# A nanobody against a four helix bundle protein, change by change

Our target is a four helix bundle protein from Planctomycetota: MPDMTWWETEEMAVYISKTEAALDDWTMSNSQMRLEQNAVNRTAKKINKILSQTTEPEKKVFLVHLAGRIEGLRQHLTERLKRDIPRQGVAPE

Our starting nanobody, numbered sequentially along its chain: QVQLVESGGGLVQAGGSLTLSCVASGRNREFYGYGWFRQAPGKEREFVAAITGAGPHNNYADSVKGRFTISRDDAKNTVYLQMNSLKPEETAVYYCAAWYILQFTKQSRERVYWGQGTQVTVSS

The two are predicted to dock like this:
């Protein structure tokens, strides 16, 4: 039977992919990055909670994979905000 | 065709150390992550450790934190598991897993590759 938590995992993967793309393309402003720190932290906690409750090996791999990517996002946001490097985000008016 | 081959298993006394290796071949791009799982007789396969990403992020099962270390050498397509202070309950077949960046589209998922396993036996 399908595991009801798989679609949550897919939703988190979509969030992560979109956020990675925005950071890689330098389309996120500093104020957006500060807001995203909270969302990334909440997502990381959710991933780690589901990871601790999951025993199925293939789902465990997906969750470990997402944990790695979300931690990468957290570190990337921290590094960007620490450096205070100007970025071409959403075009200013 | 991707193949993962584990080695380094064997018999060791409790408190001892072993290093497991897993060599990947047949890949056409860099793996994003590697993992180690283990399966003791009569039990489900359980997570031990994983390493993901380029500036690596490591995850460990709580039972092995501080004693086991996962590392990778991308030039050799190899992942390692250093196991220190081994306990008898860590007797199991240890499996290597590897995966590319897992992309979820509405219709597709990338697969996880598994090795055949290497036996680790920890005697009291």
């Amino acid at each position: 039977m399908p595991d009801m938590t798989w679609w949550e995992t897919e939703e988190m993967a979509v969030y992560i992919s979109k956020t990675e793309a925005a950071l890689d393309d330098w389309t996120m402003s500093n104020s957006q990055m500060r807001l995203e720190q909270n969302a990334v932290n909440r997502t990381a906690k959710k991933i780690n909670k589901i990871l601790s409750q999951t025993t199925e090996p293939e789902k465990k791999v997906f969750l470990v994979h997402l944990a790695g990517r979300i931690e990468g996002l957290r570190q990337h946001l921290t590094e960007r905000l620490k450096r205070d490097i100007p970025r071409q985000g959403v075009a200013p008016e | 065709q991707v193949q993962l081959v584990e080695s380094g298993g064997g018999l060791v006394q409790a408190g001892g150390s072993l290093t497991l290796s897993c060599v990947a071949s047949g890949r056409n791009r860099e793996f994003y992550g590697y993992g180690w799982f283990r399966q003791a007789p009569g039990k489900e396969r359980e997570f031990v450790a994983a390493i993901t990403g380029a500036g690596p992020h490591n995850n460990y099962a709580d039972s092995v934190k501080g004693r086991f270390t996962i590392s990778r050498d991308d030039a050799k397509n190899t992942v390692y598991l250093q196991m220190n202070s081994l306990k008898p309950e860590e007797t199991a077949v240890y499996y290597c897993a590897a995966w590319y960046i897992l992309q979820f589209t509405k219709q597709s998922r990338e697969r996880v590759y598994w090795g055949q396993g290497t036996q680790v036996t920890v005697s009291s």

Every structure and outcome here is a computed prediction, and none has been tested at the bench.

## 1. Positions 55 and 99

We begin with G to T at position 55, in CDR2, and W to I at position 99, in CDR3. All told, this variant is predicted to bind far more weakly than the starting design, which remains our template, the best design so far.

The binder's G55 only grazes target Q75, whereas W99 lies against target V61, V64 and H65 and hydrogen-bonds to H65. Isoleucine can make no such side-chain bond, but the variant has no reliable placement and we can't separate the two changes.

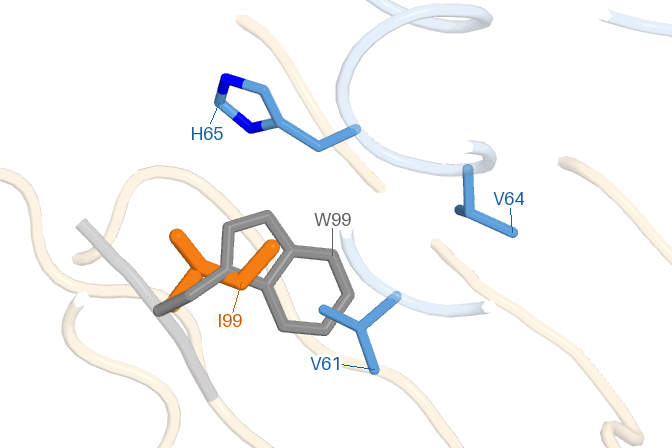
W to I at position 99, overlaid on the earlier pose, with the old side chain gray, the new one orange and target V61, V64 and H65 blue. Throughout, dashed lines are the polar contacts of just the one model drawn; a bond that most other predictions lack is treated as absent in the text.

## 2. Position 32

Now take Y to F at position 32, in CDR1. Next to the template, the variant is predicted to bind much worse.

The binder's Y32 rests against target H65 and R69 and hydrogen-bonds to the R69 backbone. Phenylalanine keeps the ring and drops the hydroxyl. That polar group may matter, though with no dependable pose we can't see what happens without it.

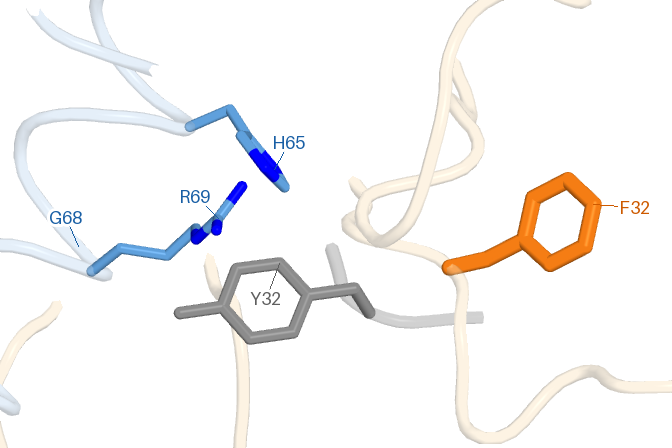
Y to F at position 32, overlaid on the earlier pose near target H65, G68 and R69.

## 3. Position 32

What Y to P at position 32 does, basically, is reduce predicted binding sharply.

Proline has neither the aromatic ring that meets target H65 and R69 nor the hydroxyl, and it constrains the loop's backbone. Any of these could contribute, and again the binder's position is uncertain.

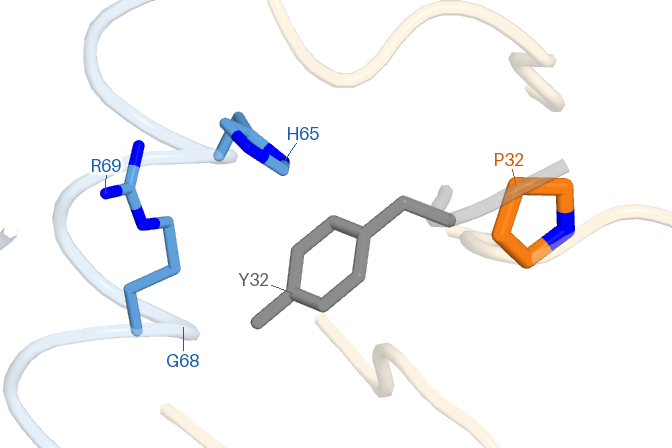
Y to P at position 32, with target H65, G68 and R69.

## 4. Position 32

Here we have Y to S at position 32. All told, the variant is expected to bind about as strongly as the template, which we keep.

Serine merely brushes target H65, and the contacts with R69 are gone. Elsewhere, binder E44, T52 and H57 gain contacts with target T55, H65 and G72, respectively, while binder F37, F47 and A50 lose theirs with P57, K60 and V64. Perhaps this rearrangement compensates for the missing ring.

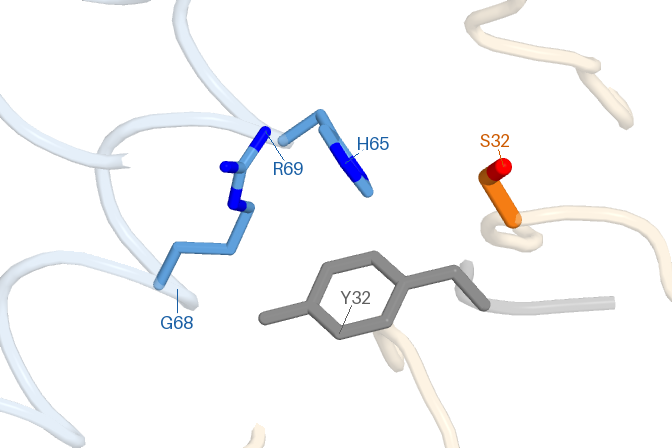
Y to S at position 32, with target H65, G68 and R69.

## 5. Positions 55 and 102

This variant combines G to A at position 55 with L to M at position 102, in CDR3. Next to the template, it is predicted to bind better, so both changes go forward.

Binder A55 grazes target Q75 just as glycine does. Binder M102, like leucine, sits against target F62 and H65, with backbone hydrogen bonds to H65 and R69. Flexible methionine might fit those rings more comfortably, but the contacts don't explain the gain or tell us which change earns it.

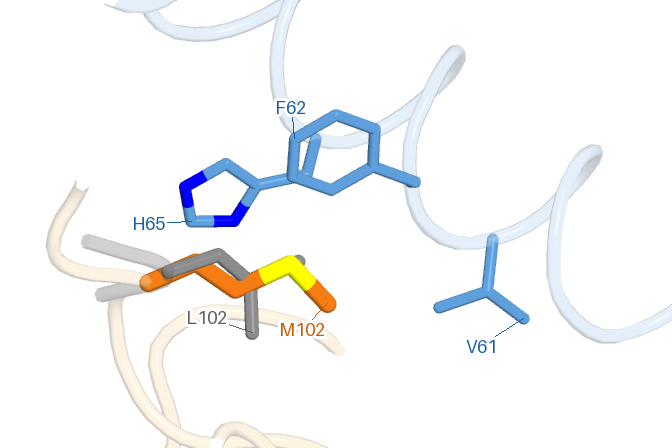
L to M at position 102, with target V61, F62 and H65.

## 6. Positions 32 and 59

What Y to A at position 32 and N to D at position 59 do together, basically, is cut predicted binding drastically.

Alanine removes the ring that meets target H65 and R69. Aspartate adds a negative charge where the binder's N59, in CDR2, touches hydrophobic target V64. Either could be costly, and there's no trustworthy pose to inspect.

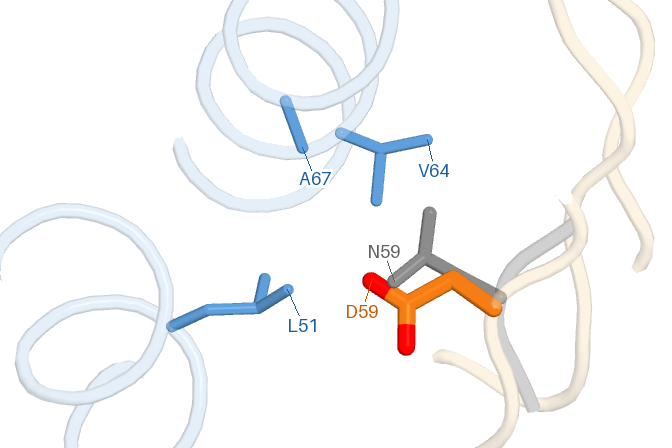
N to D at position 59, with target L51, V64 and A67.

## 7. Position 99

Consider W to Y at position 99, on its own. All told, the variant is predicted to bind far more weakly.

Tyrosine is aromatic and can donate a hydrogen bond, yet the binder finds no convincing placement. Presumably the broader tryptophan ring is what lets this position cover target V61 and V64 while also bonding to H65.

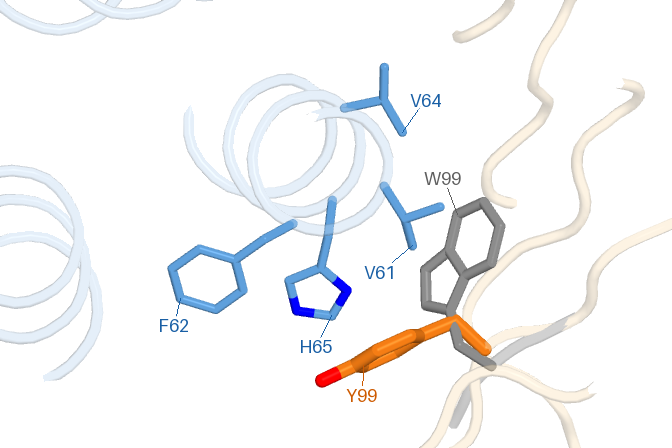
W to Y at position 99, overlaid on the earlier pose near target V61, F62, V64 and H65.

## 8. Positions 57 and 102

We pair H to I at position 57, in CDR2, with M to S at position 102. Next to the template, the variant is expected to bind worse.

The binder's H57 touches target A67, G68 and E71, while isoleucine touches E71 and G72. Serine gives up methionine's contacts with target F62 and H65, along with the backbone bonds to H65 and R69. Binder F104 also trades target A13 for H65. The losses at 102 are a plausible cause, though we can't isolate them.

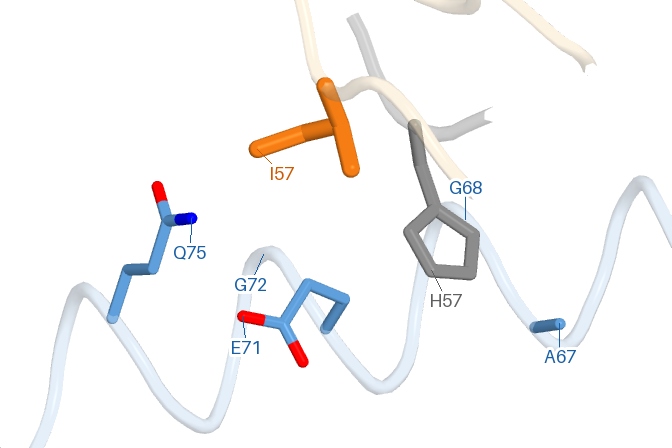
H to I at position 57, with target A67, G68, E71, G72 and Q75.

## 9. Position 101

What I to W at position 101 does, basically, is boost predicted binding, and this becomes our template.

In CDR3, the binder's isoleucine touches target H65 and R69. Tryptophan keeps R69 and reaches E20 in place of H65. A broad aromatic face suits arginine's flat, positively charged end, which may account for the gain.

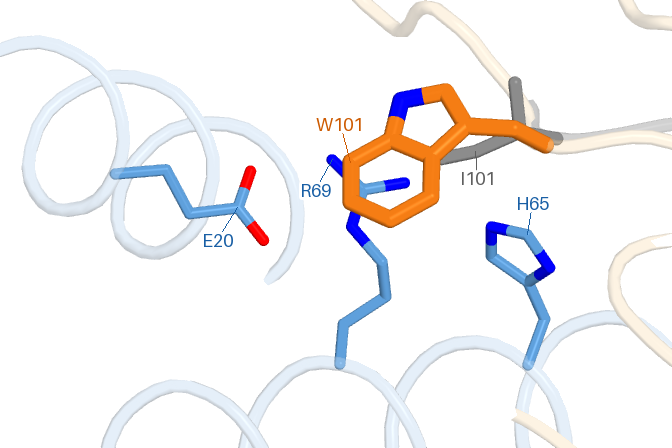
I to W at position 101, with target E20, H65 and R69.

## 10. Position 109

Now a charge reversal in CDR3, R to E at position 109. All told, the variant is predicted to bind much more weakly.

The binder's R109 leans on target W6 and F62 and forms a salt bridge with E10. Glutamate holds no lasting contact, and the whole pose shifts. A likely reading is that we've swapped attraction to E10 for repulsion.

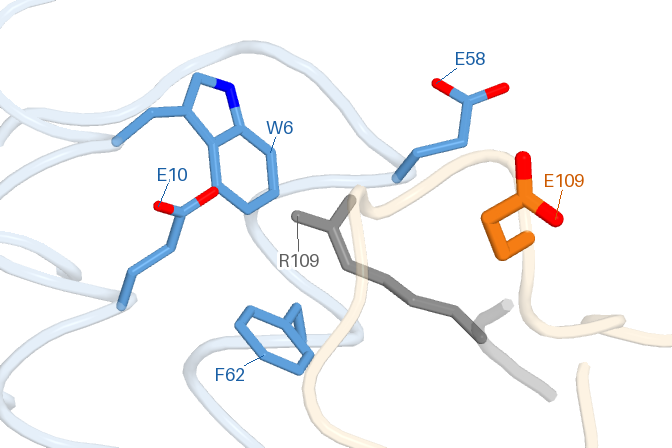
R to E at position 109, with target W6, E10, E58 and F62.

## 11. Position 32

We return to CDR1 with Y to W at position 32. Next to the template, the variant is predicted to bind worse.

Here the binder's tyrosine touches target H65, G68 and R69 and hydrogen-bonds to the backbone of the latter two. Tryptophan keeps only the packing with H65 and R69. Binder W101 also loses target E20, while binder F37 and W114 pick up K60 and P57. The extra bulk apparently doesn't make up for what is lost.

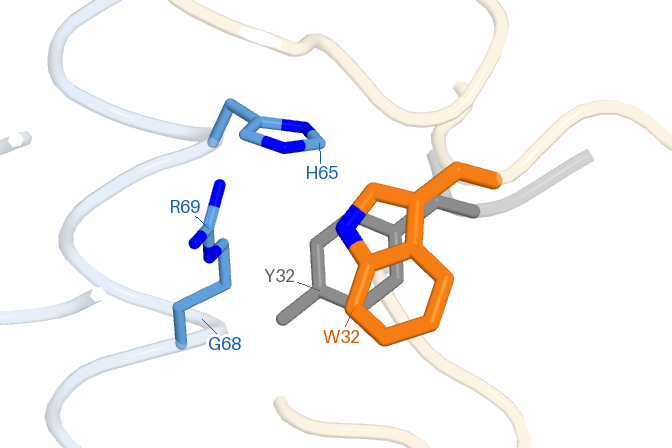
Y to W at position 32, with target H65, G68 and R69.

## 12. Position 108

What S to V at position 108 does, basically, is strengthen predicted binding, so we carry it forward.

This CDR3 serine has no persistent contact with the target. Valine settles against target E58 and F62, and binder F37 gains K60. A small branched hydrocarbon suits a phenylalanine ring and the carbon stretch of a glutamate, so the added packing probably helps.

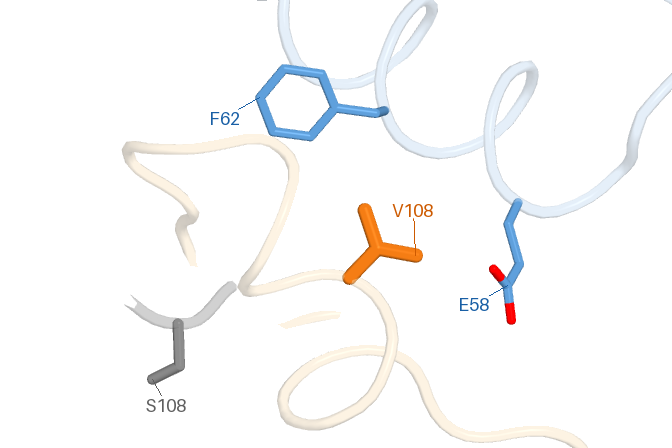
S to V at position 108, with the earlier binder overlaid on the new pose near target E58 and F62.

## 13. Position 32

Here is Y to F at position 32 again, on the current template. All told, the variant is expected to bind more weakly.

This time we do get a pose. Phenylalanine keeps tyrosine's contacts with target H65 and R69 and adds G68. Since the tyrosine shows no hydrogen bond in this template, the contacts don't explain the decline.

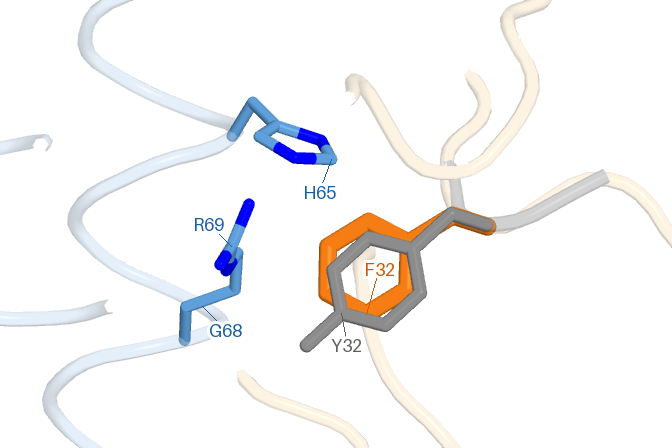
Y to F at position 32, with target H65, G68 and R69.

## 14. Positions 99 and 101

Take W to G at position 99 together with W to T at position 101. Next to the template, the variant is predicted to bind far worse.

In the template, binder W99 covers target V61, V64 and H65, and W101 meets H65 and R69. With both rings gone, no reliable pose emerges. Small residues probably leave too much of this surface uncovered, though we can't apportion the loss.

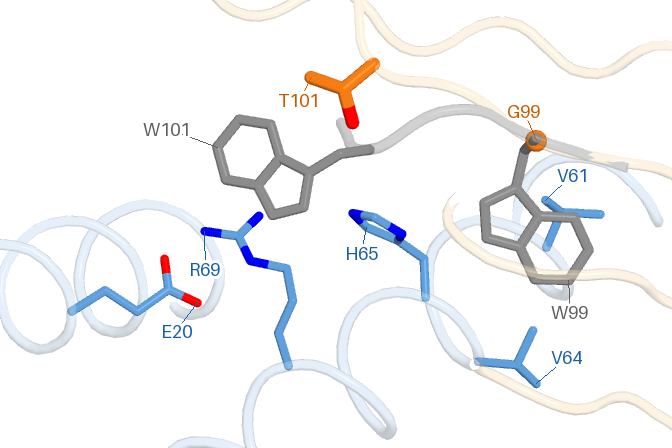
W to G at position 99 and W to T at position 101, overlaid on the earlier pose near target E20, V61, V64, H65 and R69.

## 15. Positions 52 and 112

What T to N at position 52 and V to P at position 112 do, basically, is lower predicted binding.

In CDR2, asparagine keeps threonine's hydrogen bond to the target's V64 backbone and its contact with G68, but stops packing against V64 and H65. In CDR3, proline keeps target V61 and adds E58. Binder R109 regains its salt bridge to target E10, absent in this template, and binder R111 forms one with E58, but W99 loses its bond to H65. The losses around H65 may outweigh the added salt bridges.

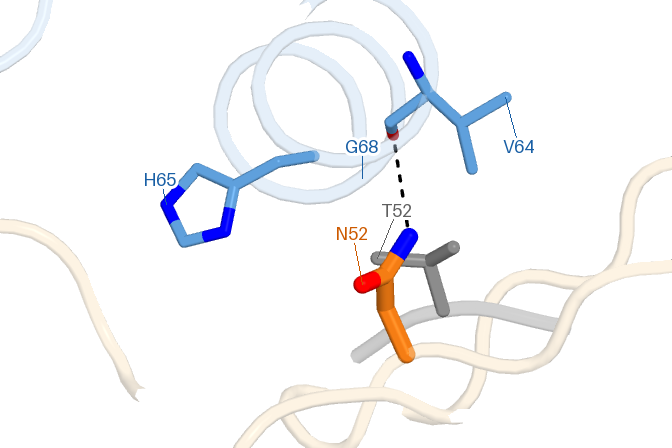
T to N at position 52, with target V64, H65 and G68.

## 16. Positions 99 and 104

This variant has W to Q at position 99 and F to V at position 104, both in CDR3. All told, it is predicted to bind far more weakly.

Glutamine can donate a hydrogen bond, but lacks the ring that covers target V61, V64 and H65. Valine shrinks the side chain that touches target E10. The pose is uncertain and the changes come together, but the result fits every other replacement of W99.

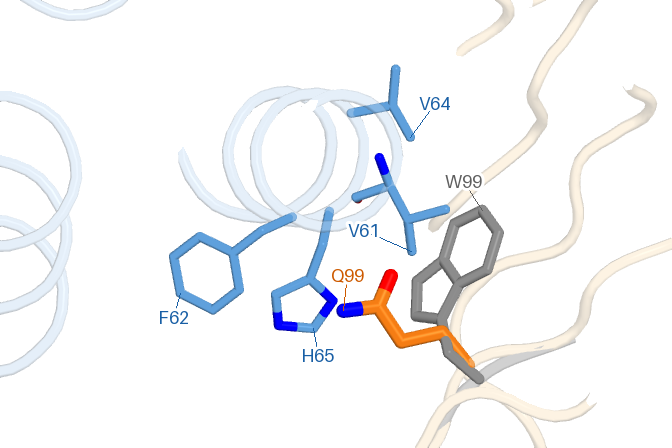
W to Q at position 99, overlaid on the earlier pose near target V61, F62, V64 and H65.

## 17. Positions 102 and 105

Staying in CDR3, we have M to G at position 102 and T to V at position 105. Next to the template, the variant is expected to bind much worse.

Glycine keeps the backbone bonds to target H65 and R69 but loses the packing with F62 and H65. The binder's T105 nestles against target W6, E10 and F62, bonding to E10 through both backbone and side chain. Valine, similar in shape but without a hydroxyl, holds none of these contacts. Either loss could contribute.

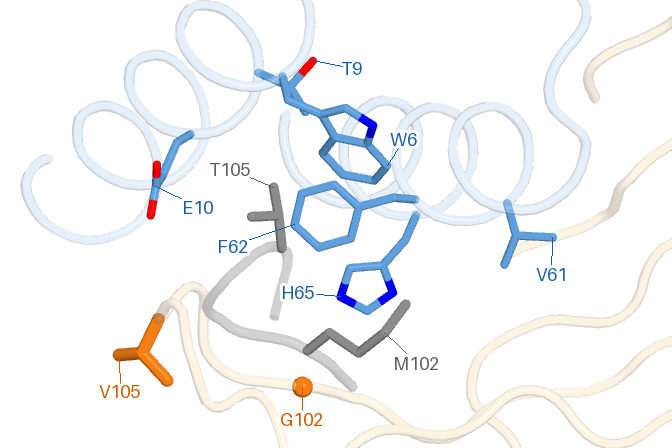
M to G at position 102 and T to V at position 105, with target W6, T9, E10, V61, F62 and H65.

## 18. Position 52

What T to G at position 52 does, basically, is reduce predicted binding severely.

The binder's threonine hydrogen-bonds to the target's V64 backbone and fits against V64, H65 and G68. Glycine makes no stable contact at all. Recall that asparagine keeps the bond but loses packing, so this spot seems to favor a compact side chain offering both.

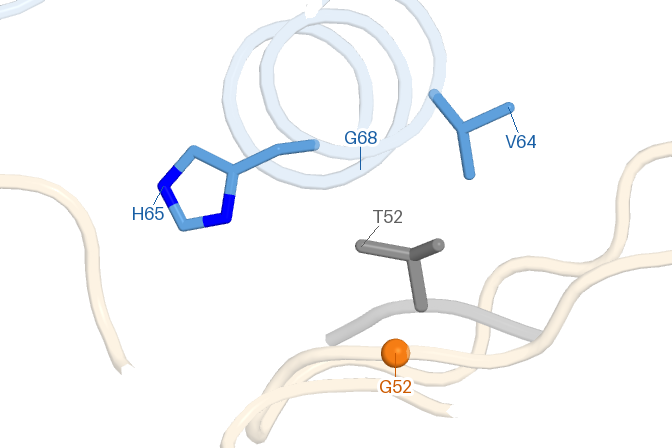
T to G at position 52, with target V64, H65 and G68.

## 19. Position 59

Now we see N to D at position 59 by itself. All told, the variant is predicted to bind more weakly.

The binder's asparagine rests against target V64, whereas aspartate only skims N48, L51, V64 and A67. These neighbors are mostly hydrophobic and none is positively charged, so the acid probably sheds water without getting much in return.

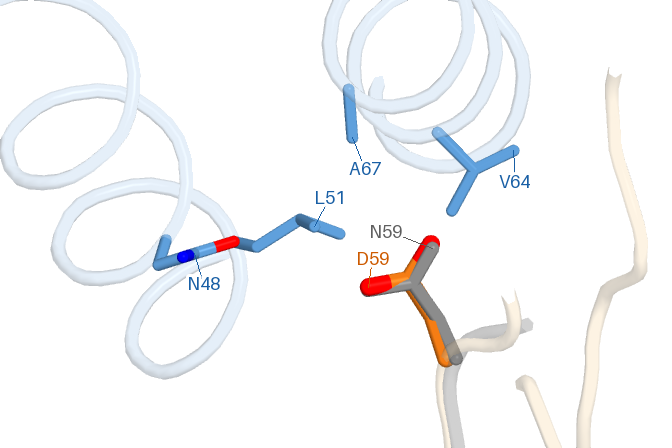
N to D at position 59, with target N48, L51, V64 and A67.

## What this target wants

Our best design is variant 12, which carries G to A at position 55, I to W at position 101, L to M at position 102 and S to V at position 108. It has a confidently modelled interface and is predicted to bind far better than the starting design.

Its sequence is: QVQLVESGGGLVQAGGSLTLSCVASGRNREFYGYGWFRQAPGKEREFVAAITGAAPHNNYADSVKGRFTISRDDAKNTVYLQMNSLKPEETAVYYCAAWYWMQFTKQVRERVYWGQGTQVTVSS

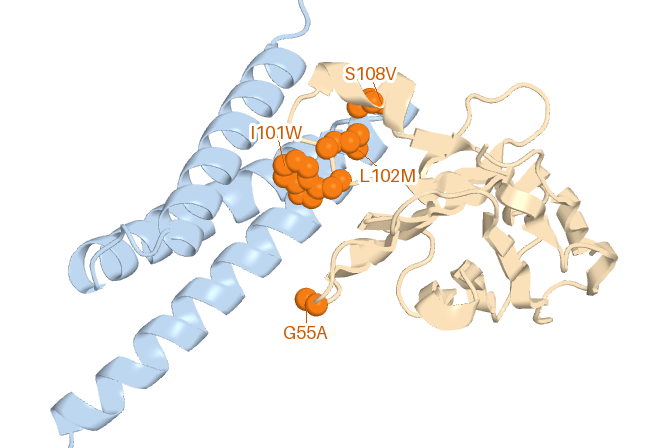
The whole final complex, with the target pale blue, the binder pale orange and the side chains that differ from the start as orange spheres.

So what do the predictions favor? They favor covering the target's helical face from V61 to R69 with large aromatic and hydrophobic side chains. On the binder, that means tryptophan at 99, over V61, V64 and H65, and tryptophan at 101, against R69. Valine at 108 extends the cover to E58 and F62. Methionine at 102 also meets F62, although its benefit is seen only alongside alanine at 55. Binder framework residues F37, F47 and W114 lie against the target's stretch from P57 to V64, but no variant tests them.

They also favor well-placed polar groups: threonine at 52 for the target's V64 backbone and, less certainly, threonine at 105 for E10. Tyrosine is the preferred residue at 32, with only serine matching it, and in an earlier template.

Finally, the predictions argue against replacing the binder's W99, stripping the side chain from 52, or shrinking 102, though that last appears only in paired changes. And they favor keeping acids away from 109, near the target's E10, and from 59, beside its hydrophobic V64.